The target is an ArsR family transcriptional regulator from Desulfovibrionales.

Target sequence: MKTKPLKTRIVEVFKNGELLNARAIHEIVMYDYPSENYCCIKTIEDHLKSLKAVGILNEEGSYIDDDGKLVSTYRISEYGLDKLHKAS

Starting antibody Fv, with heavy chain (HC) and light chain (LC) each numbered sequentially: VH: QVQLVQSGAEVKKPGASVKVSCKASGYSLNGLSIHWVRQAPGQGLEWMGYIHMSVGYIKYAQNFQDRVTMTRDTSISTAYMELSRLRSDDTAVYYCARQDPLRDINGMDYWGQGTTVTVSS VL: DIVMSQSPSSLSASVGDRVTITCKSSQSLYDSSYGKNRLAWYQQKPGKSPKLLIYWASRLHSGVPDRFSGSGSGTDFTLTISSLQPEDFATYYCQQSYSLSTFGQGTKLEIK

In silico complex, binder last:
């Protein structure tokens, strides 16, 4: 009813086929999930890897951020879009 | 170069609504968040909320939740803020400002020129 | 809501002076995901839009002179101008983005 599970919300953030990384997702959703232990960069990264592993997301590149960290970048797959449309 | 161009000044009566537009010039707003901030005459800055342009995610400041509506039209790179049931103390300059969630800049780095809304009977 | 309190509300200073403006938050602004504080500083001149100076409490935005610096952590933050220039007379605002967003009430810096 109120706040969806974070993993479910992450998939919805990709609904328009955007190219996103964990930082962008965090900035988009963080105010709906006030617990830092639940909605943090590490948890979002783990969800992205999990969603890639099951074929919902494709990893489409990476870059080095301003702090020198490697940041993986993702887009929803055709399979992921199909699953999202059927769930809506 | 990023520019945000806002709609022109408005004069409204109490009880009316106002809708302010904020358009990116030379760039797409896809992937960006647009914040709305107002400033009453002689007063400080007051944050009203934000919208993520591509996914449509919205958060409103508590004081505005029942009167503000933020929307966007991604095809013309334009964000909108509508404030309803206007009162005289809604007289202010209304700014839009962008935030890029993909960058390691945690702030509103470009601002529109502001839209003056005057509410008087 | 996180309350942001700036000090002083106004001050007068001369060109060449070192100026310090403080900002206190009612809650910590430290974001453990980034190891940084969600605090920004803005400059606003009369009739103009605000301009971002400092983000993540201490990082200087592109194009901002290095006489500006930010420091602090947790709940206590400081904006310092090391040698005031004529163009620095303005109103300065701090802003938190840890829980939604709120601005401090502003600090007006006037020429003496």
């Amino acid at each position: 009813m109120k706040t969806k599970p974070l993993k479910t919300r992450i998939v919805e953030v990709f609904k328009n086929g955007e190219l996103l990384n964990a930082r962008a997702i965090h900035e988009i959703v963080m105010y709906d999930y006030p617990s830092e232990n639940y909605c943090c960069i590490k948890t979002i990264e783990d969800h992205l890897k999990s969603l890639k592993a099951v074929g919902i997301l494709n990893e489409e590149g990476s870059y080095i951020d301003d702090d020198g960290k490697l940041v993986s970048t993702y887009r929803i797959s055709e399979y992921g879009l199909d699953k999202l449309h059927k769930a809506s | 170069q990023v520019q945000l161009v806002q709609s022109g000044a408005e004069v409204k009566k109490p009880g009316a609504s106002v809708k302010v537009s904020c358009k990116a010039s030379g760039y797409s707003l896809n992937g960006l968040s647009i914040h709305w901030v107002r400033q009453a005459p002689g007063q400080g800055l007051e944050w009203m909320g934000y919208i993520h342009m591509s996914v449509g995610y919205i958060k409103y400041a508590q004081n505005f939740q029942d009167r503000v509506t933020m929307t966007r039209d991604t095809s013309i790179s334009t964000a909108y803020m509508e404030l309803s049931r206007l009162r005289s103390d809604d007289t202010a300059v209304y700014y839009c400002a962008r935030q890029d969630p993909l960058r390691d800049i945690n702030g509103m780095d470009y601002w529109g020129q502001g839209t003056t809304v005057t509410v008087s009977s | 809501d996180i309350v942001m309190s700036q000090s002083p509300s106004s001050l007068s200073a001369s060109v060449g002076d070192r100026v310090t403006i403080t900002c206190k938050s009612s809650q910590s602004l430290y974001d453990s995901s980034y190891g940084k504080n969600r605090l920004a500083w803005y400059q606003q001149k009369p009739g103009k839009s605000p301009k971002l100076l400092i983000y993540w409490a201490s990082r200087l935005h592109s194009g901002v002179p290095d006489r500006f610096s930010g420091s602090g952590s947790g709940t206590d933050f400081t904006l310092t101008i090391s040698s005031l220039q004529p163009e620095d007379f303005a109103t300065y605002y701090c802003q938190q983005s840890y829980s939604l967003s709120t601005f401090g009430q502003g600090t007006k810096l006037e020429i003496k």

All structures and binding effects described here are predicted by computation, not measured in a laboratory.

Q: What happens with S to R at LC position 32 and R to H at LC position 38?

A: The variant ranks worse than the start. In CDR-L1, LC S32 only grazes target E36, while LC R38 forms a salt bridge with target E27 and rests against target M30. The variant cannot be placed reliably, so losing that bridge is only a plausible cause.

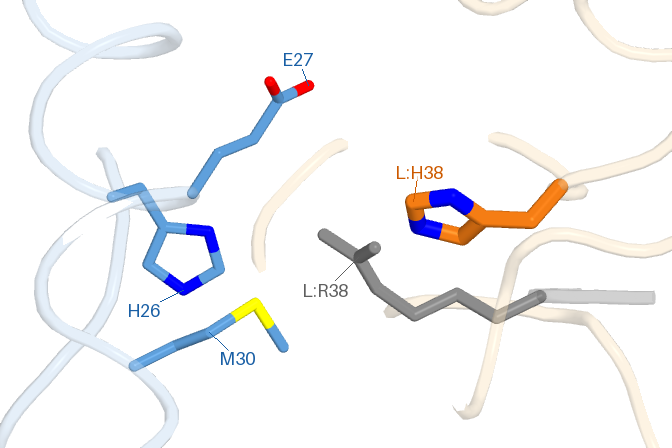
LC R to H at position 38, with the old side chain gray, the new one orange and target H26, E27 and M30 blue. Each close-up shows one of several predicted models, with close polar atoms joined by dashes; some don't hold up in repeat predictions, and the text doesn't count them.

Q: What about D to G at HC position 104 with Y to R at LC position 98?

A: Predicted affinity increases greatly, and this becomes the working design, the base for subsequent variants. In CDR-H3, HC D104 lies against target R23 and D66, close to the negative charges of target D66 and D67. Glycine removes that acid and just brushes target R23. In CDR-L3, LC R98 replaces tyrosine's hydrogen bond to target E36 with a salt bridge. Both substitutions appear to suit an acidic surface, though their contributions cannot be separated.

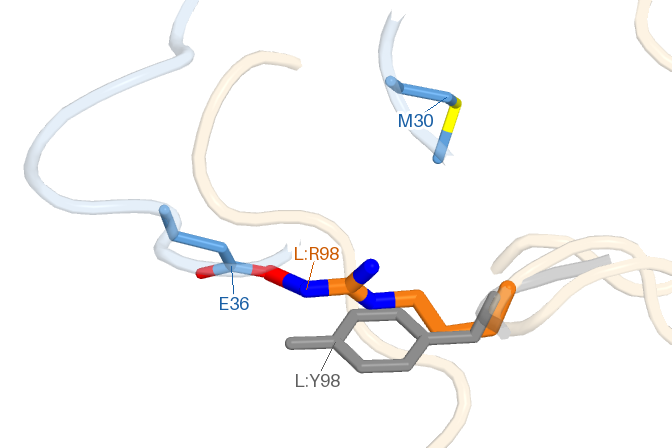
LC Y to R at position 98, with target M30 and E36.

Q: How does Q to R at HC position 99 fare with D to T at LC position 31?

A: It is inferior by the score. HC 99 trades a hydrogen bond to target E27 for a salt bridge, and LC T31 hydrogen-bonds to target E36 where aspartate placed a like charge. Both changes look favorable, so the contacts do not explain the result.

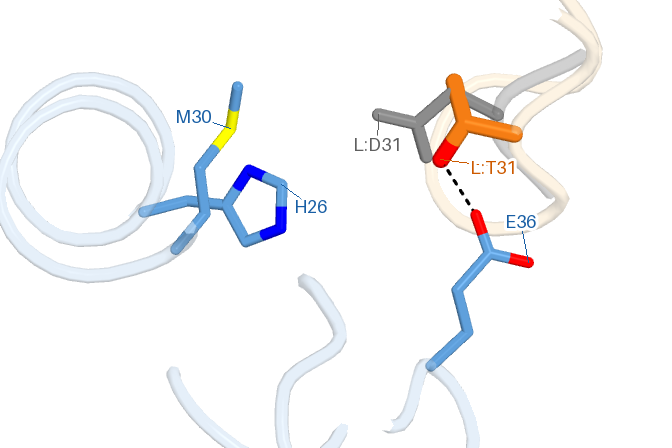
LC D to T at position 31, with target H26, M30 and E36.

Q: What follows from Y to T at HC position 50 and L to N at LC position 100?

A: Predicted affinity decreases sharply. HC Y50 hydrogen-bonds to the backbone of target E27 and I28 and leans on target Y31, whereas threonine makes no lasting contact. LC N100 keeps the backbone bond to target Y31 but loses leucine's packing. Uncovering that ring from two sides may be costly.

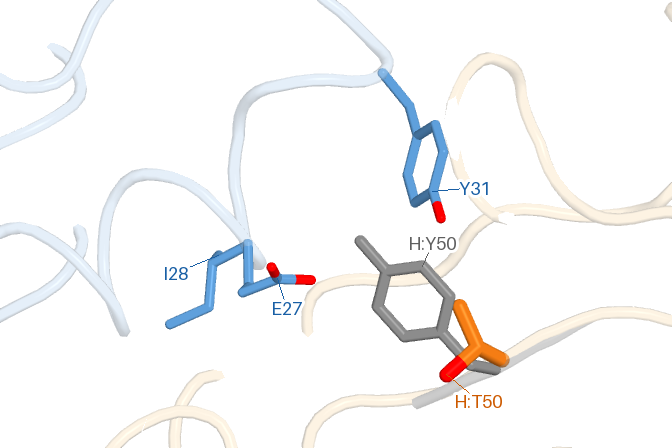
HC Y to T at position 50, with target E27, I28 and Y31.

Q: What does Y to L at HC position 57 do?

A: It is expected to reduce affinity. This CDR-H2 tyrosine touches target R9, I28, V29 and D32, hydrogen-bonding to the last. Leucine reaches only target I28, and HC Y50 loses its bonds to the target backbone, suggesting that the effect spreads along the loop.

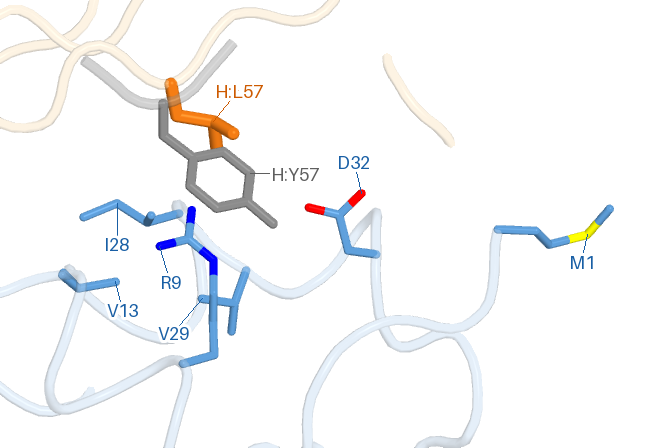
HC Y to L at position 57, with target R9, I28, V29 and D32.

Q: And R to M at LC position 38?

A: This ranks far worse, with no dependable model of the complex. Methionine could in principle pack beside target M30, but it cannot replace the salt bridge to target E27. The positive charge probably matters.

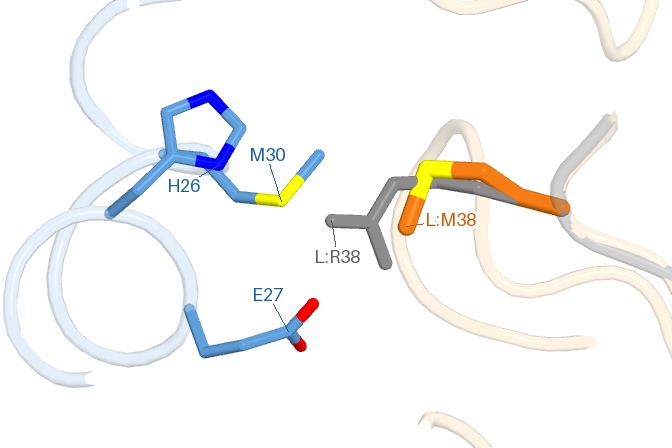
LC R to M at position 38, overlaid on the earlier design's pose, with target H26, E27 and M30.

Q: What comes of S to G at LC position 32 with R to F at LC position 59?

A: The variant is predicted to bind more weakly. LC 32 still hydrogen-bonds to target E36, now through its backbone. In CDR-L2, phenylalanine gives up arginine's salt bridges to target D66 and D67, and HC L102 also loses contact with target L20 and N21. The missing bridges are a likely contributor.

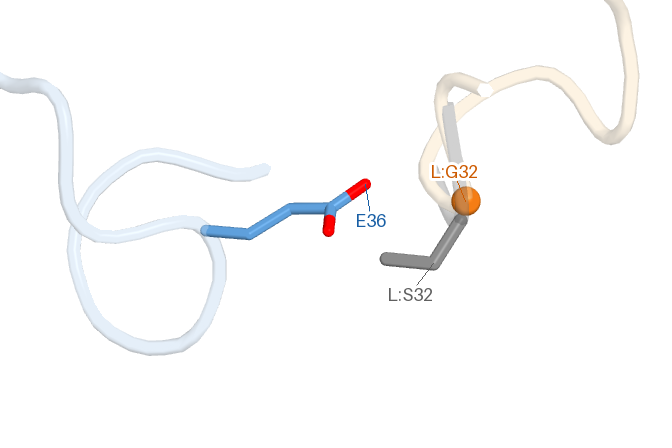
LC S to G at position 32, with target E36.

Q: How do V to I at HC position 55 and K to R at LC position 36 perform?

A: Together they rank worse. HC 55 stays against target V13 but exchanges target E18 for I28, while LC 36 keeps its salt bridge to target D67. These modest shifts offer no clear explanation.

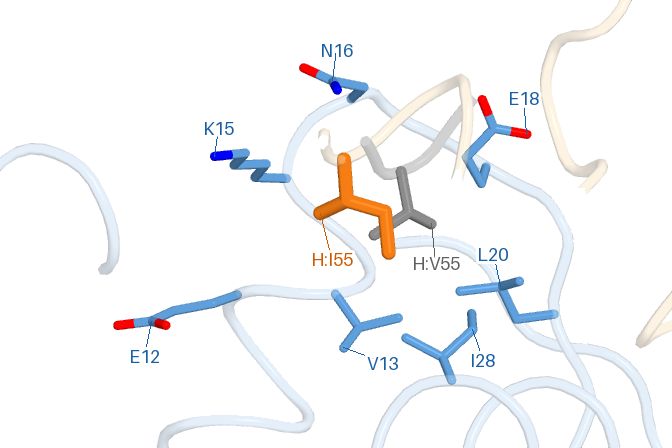
HC V to I at position 55, with target V13, E18 and I28.

Q: What is the effect of Y to F at LC position 34?

A: Predicted affinity decreases. The ring still sits against target R23, H26 and I41, but without the hydroxyl it cannot hydrogen-bond to target H26. That bond seems useful in this setting.

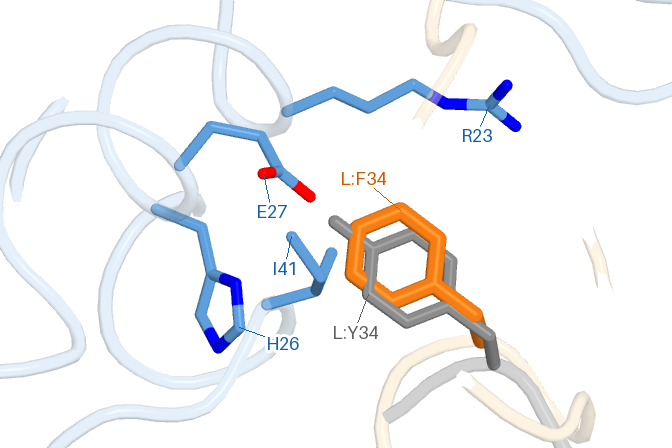
LC Y to F at position 34, with target R23, H26 and I41.

Q: What about Y to R at HC position 57 with Q to R at HC position 99?

A: The pair is far inferior by the score, despite salt bridges from HC R57 to target D32 and from HC R99 to target E27. HC R57 approaches the like charge of target R9 and loses much of tyrosine's packing, while HC Y50 lets go of target I28 and Y31. Repulsion and poorer fit may outweigh the new bridges.

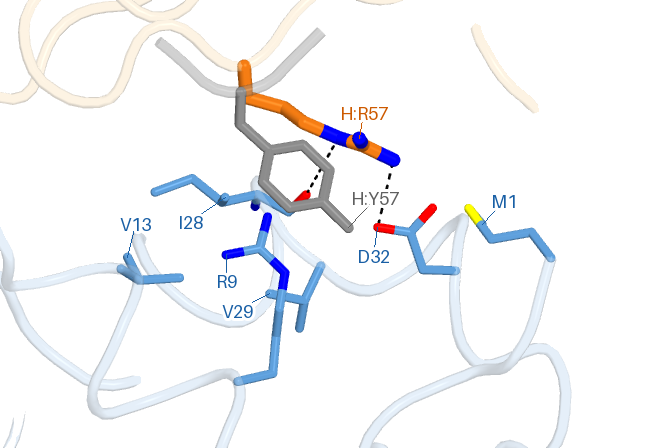
HC Y to R at position 57, with target R9, I28 and D32.

Q: What happens with Y to V at LC position 34 and K to G at LC position 36?

A: They are expected to reduce affinity. Valine still touches target H26 and I41 but loses target R23 and the hydrogen bond to H26. Glycine removes the salt bridge to target D67. LC S33 picks up a bond to target H26, apparently too little to compensate.

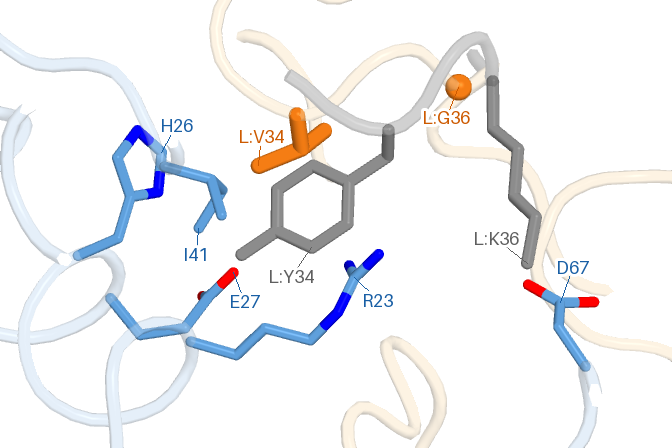
LC Y to V at position 34 and K to G at position 36, with target R23, H26, I41 and D67.

Q: How does S to L at HC position 54 fare with R to I at LC position 98?

A: It is predicted to bind more weakly. HC 54 retains its backbone bond to target N16 and its contact with target E18. LC I98 merely skims target M30 and Y31, so the lost salt bridge to target E36 is the likelier cause, though it is not isolated.

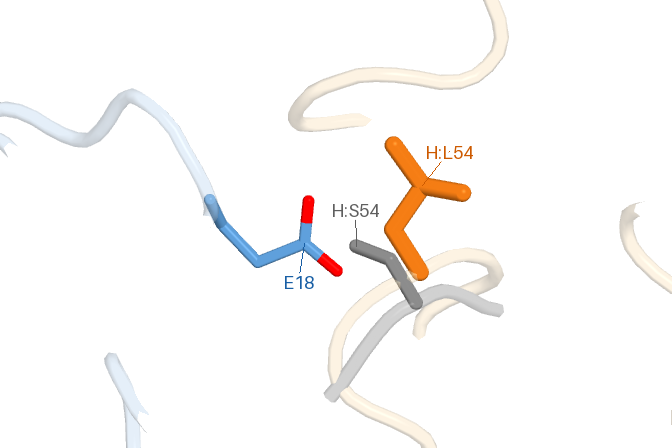
HC S to L at position 54, with target E18.

Q: What does Y to E at HC position 50 do?

A: The variant ranks worse. Glutamate keeps none of tyrosine's contacts with target E27, I28 and Y31, and HC Y57 and K59 lose their polar links to target D32. An acid is probably a poor neighbor for this already acidic stretch.

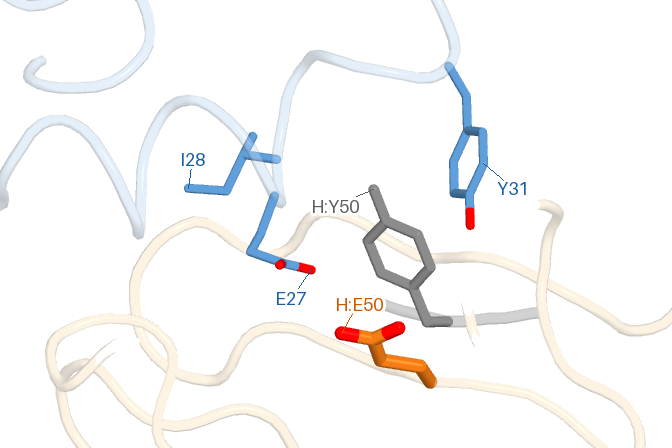
HC Y to E at position 50, with target E27, I28 and Y31.

Q: And Y to W at HC position 57 with R to I at LC position 38?

A: Predicted affinity decreases greatly, and no trustworthy binding arrangement emerges. Isoleucine cannot form arginine's salt bridge with target E27, echoing the other substitutions at LC 38. Whether tryptophan fits tyrosine's place beside target R9 and D32 remains unclear.

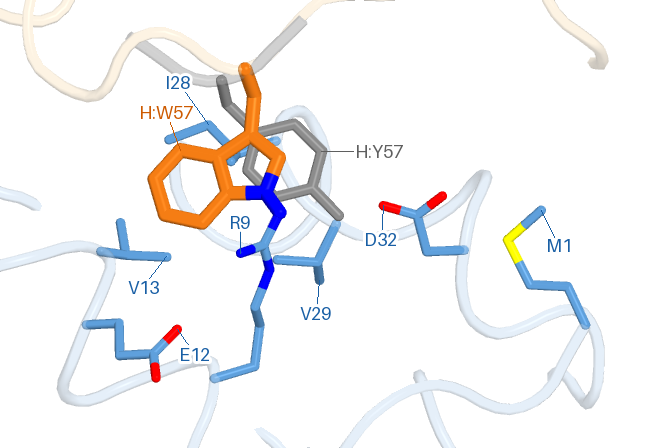
HC Y to W at position 57, with target R9, I28, V29 and D32.

Q: What comes of Y to V at HC position 57 with Q to Y at HC position 99?

A: The result is inferior by the score. HC Y99 maintains a hydrogen bond to target E27 and adds packing. However, HC V57 loses the bond to target D32 and scarcely reaches target R9 and I28, while HC Y50 loses its bonds to the target backbone. These losses may dominate.

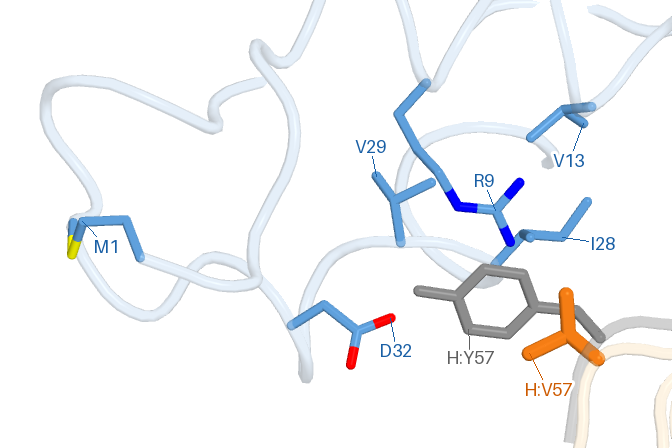
HC Y to V at position 57, with target R9, I28 and D32.

Q: What comes of G to D at HC position 56 with Y to V at HC position 57?

A: This variant is predicted to bind more tightly and becomes the working design. Where glycine had no stable contact, HC D56 forms a salt bridge with target K15. HC V57 keeps only target I28, which HC V55 now also touches, and HC Y50 again loses its bonds to the target backbone. Since the same valine ranks worse in its previous pairing, the new bridge plausibly drives the gain, but neither substitution is tested alone.

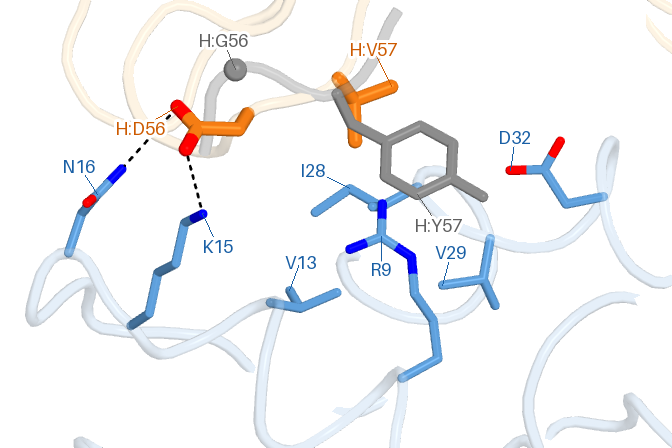
HC G to D at position 56 and Y to V at position 57, with target K15, N16 and I28.

Q: What is the effect of S to G at HC position 54?

A: It is expected to enhance affinity and joins the working design. Glycine keeps the backbone bond to target N16 but gives up serine's hydrogen bond and packing with target E18, which HC V55 now touches. HC Y50 loses target Y31, and LC Y34 loses its bond to target H26. The contacts alone do not explain the gain, though glycine may let the loop settle more comfortably.

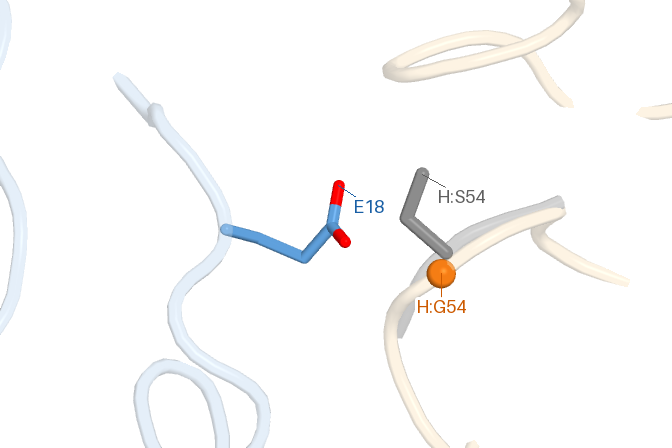
HC S to G at position 54, with target E18.

Q: How do R to L at HC position 103 and S to I at LC position 99 perform?

A: They rank worse. Both positions remain peripheral: HC 103 brushes target Y63, and now R23 too, while LC 99 grazes target Y31. HC L102 gains packing with target N21 and LC Y34 regains its bond to target H26, so the contacts leave the decline unexplained.

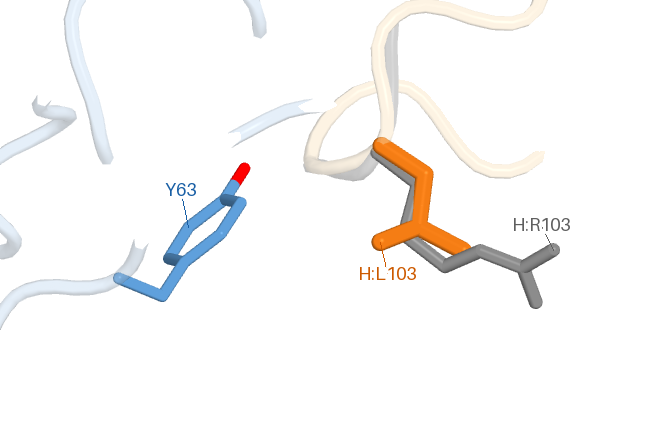
HC R to L at position 103, with target Y63.

The best design overall ranks far better than the start. It carries HC S to G at position 54, G to D at 56, Y to V at 57 and D to G at 104, plus LC Y to R at 98, and its interface is modelled with confidence.

Final sequence: VH: QVQLVQSGAEVKKPGASVKVSCKASGYSLNGLSIHWVRQAPGQGLEWMGYIHMGVDVIKYAQNFQDRVTMTRDTSISTAYMELSRLRSDDTAVYYCARQDPLRGINGMDYWGQGTTVTVSS VL: DIVMSQSPSSLSASVGDRVTITCKSSQSLYDSSYGKNRLAWYQQKPGKSPKLLIYWASRLHSGVPDRFSGSGSGTDFTLTISSLQPEDFATYYCQQSRSLSTFGQGTKLEIK

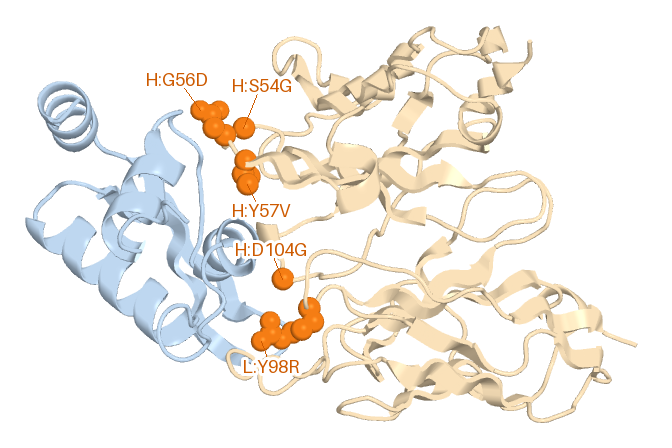
The final complex, with the target pale blue, the binder pale orange and side chains that differ from the start as orange spheres.

Against this target, the predictions favor positive LC side chains facing its acids: R38 at target E27 above all, along with R98 at target E36, and K36 and R59 at target D67 and D66. On the HC, they favor an acid at 56 facing target K15, paired with valine at 57, and glycine at 54 and 104, while K59 bridges to target D32 and a neutral Q99 bonds to target E27.

The modelled packing relies on HC H52, V55 and V57 around target I28, HC P101 and L102 at target A24, and LC L100 at target Y31. Tyrosine is preferred at HC 50 and LC 34, although both were tested before some of their contacts faded.

The predictions argue against removing the LC salt bridges, placing acids at HC 50 or near target D66 and D67, or bringing a positive charge close to target R9. An added salt bridge is not sufficient in itself, since both variants with arginine at HC 99 rank worse.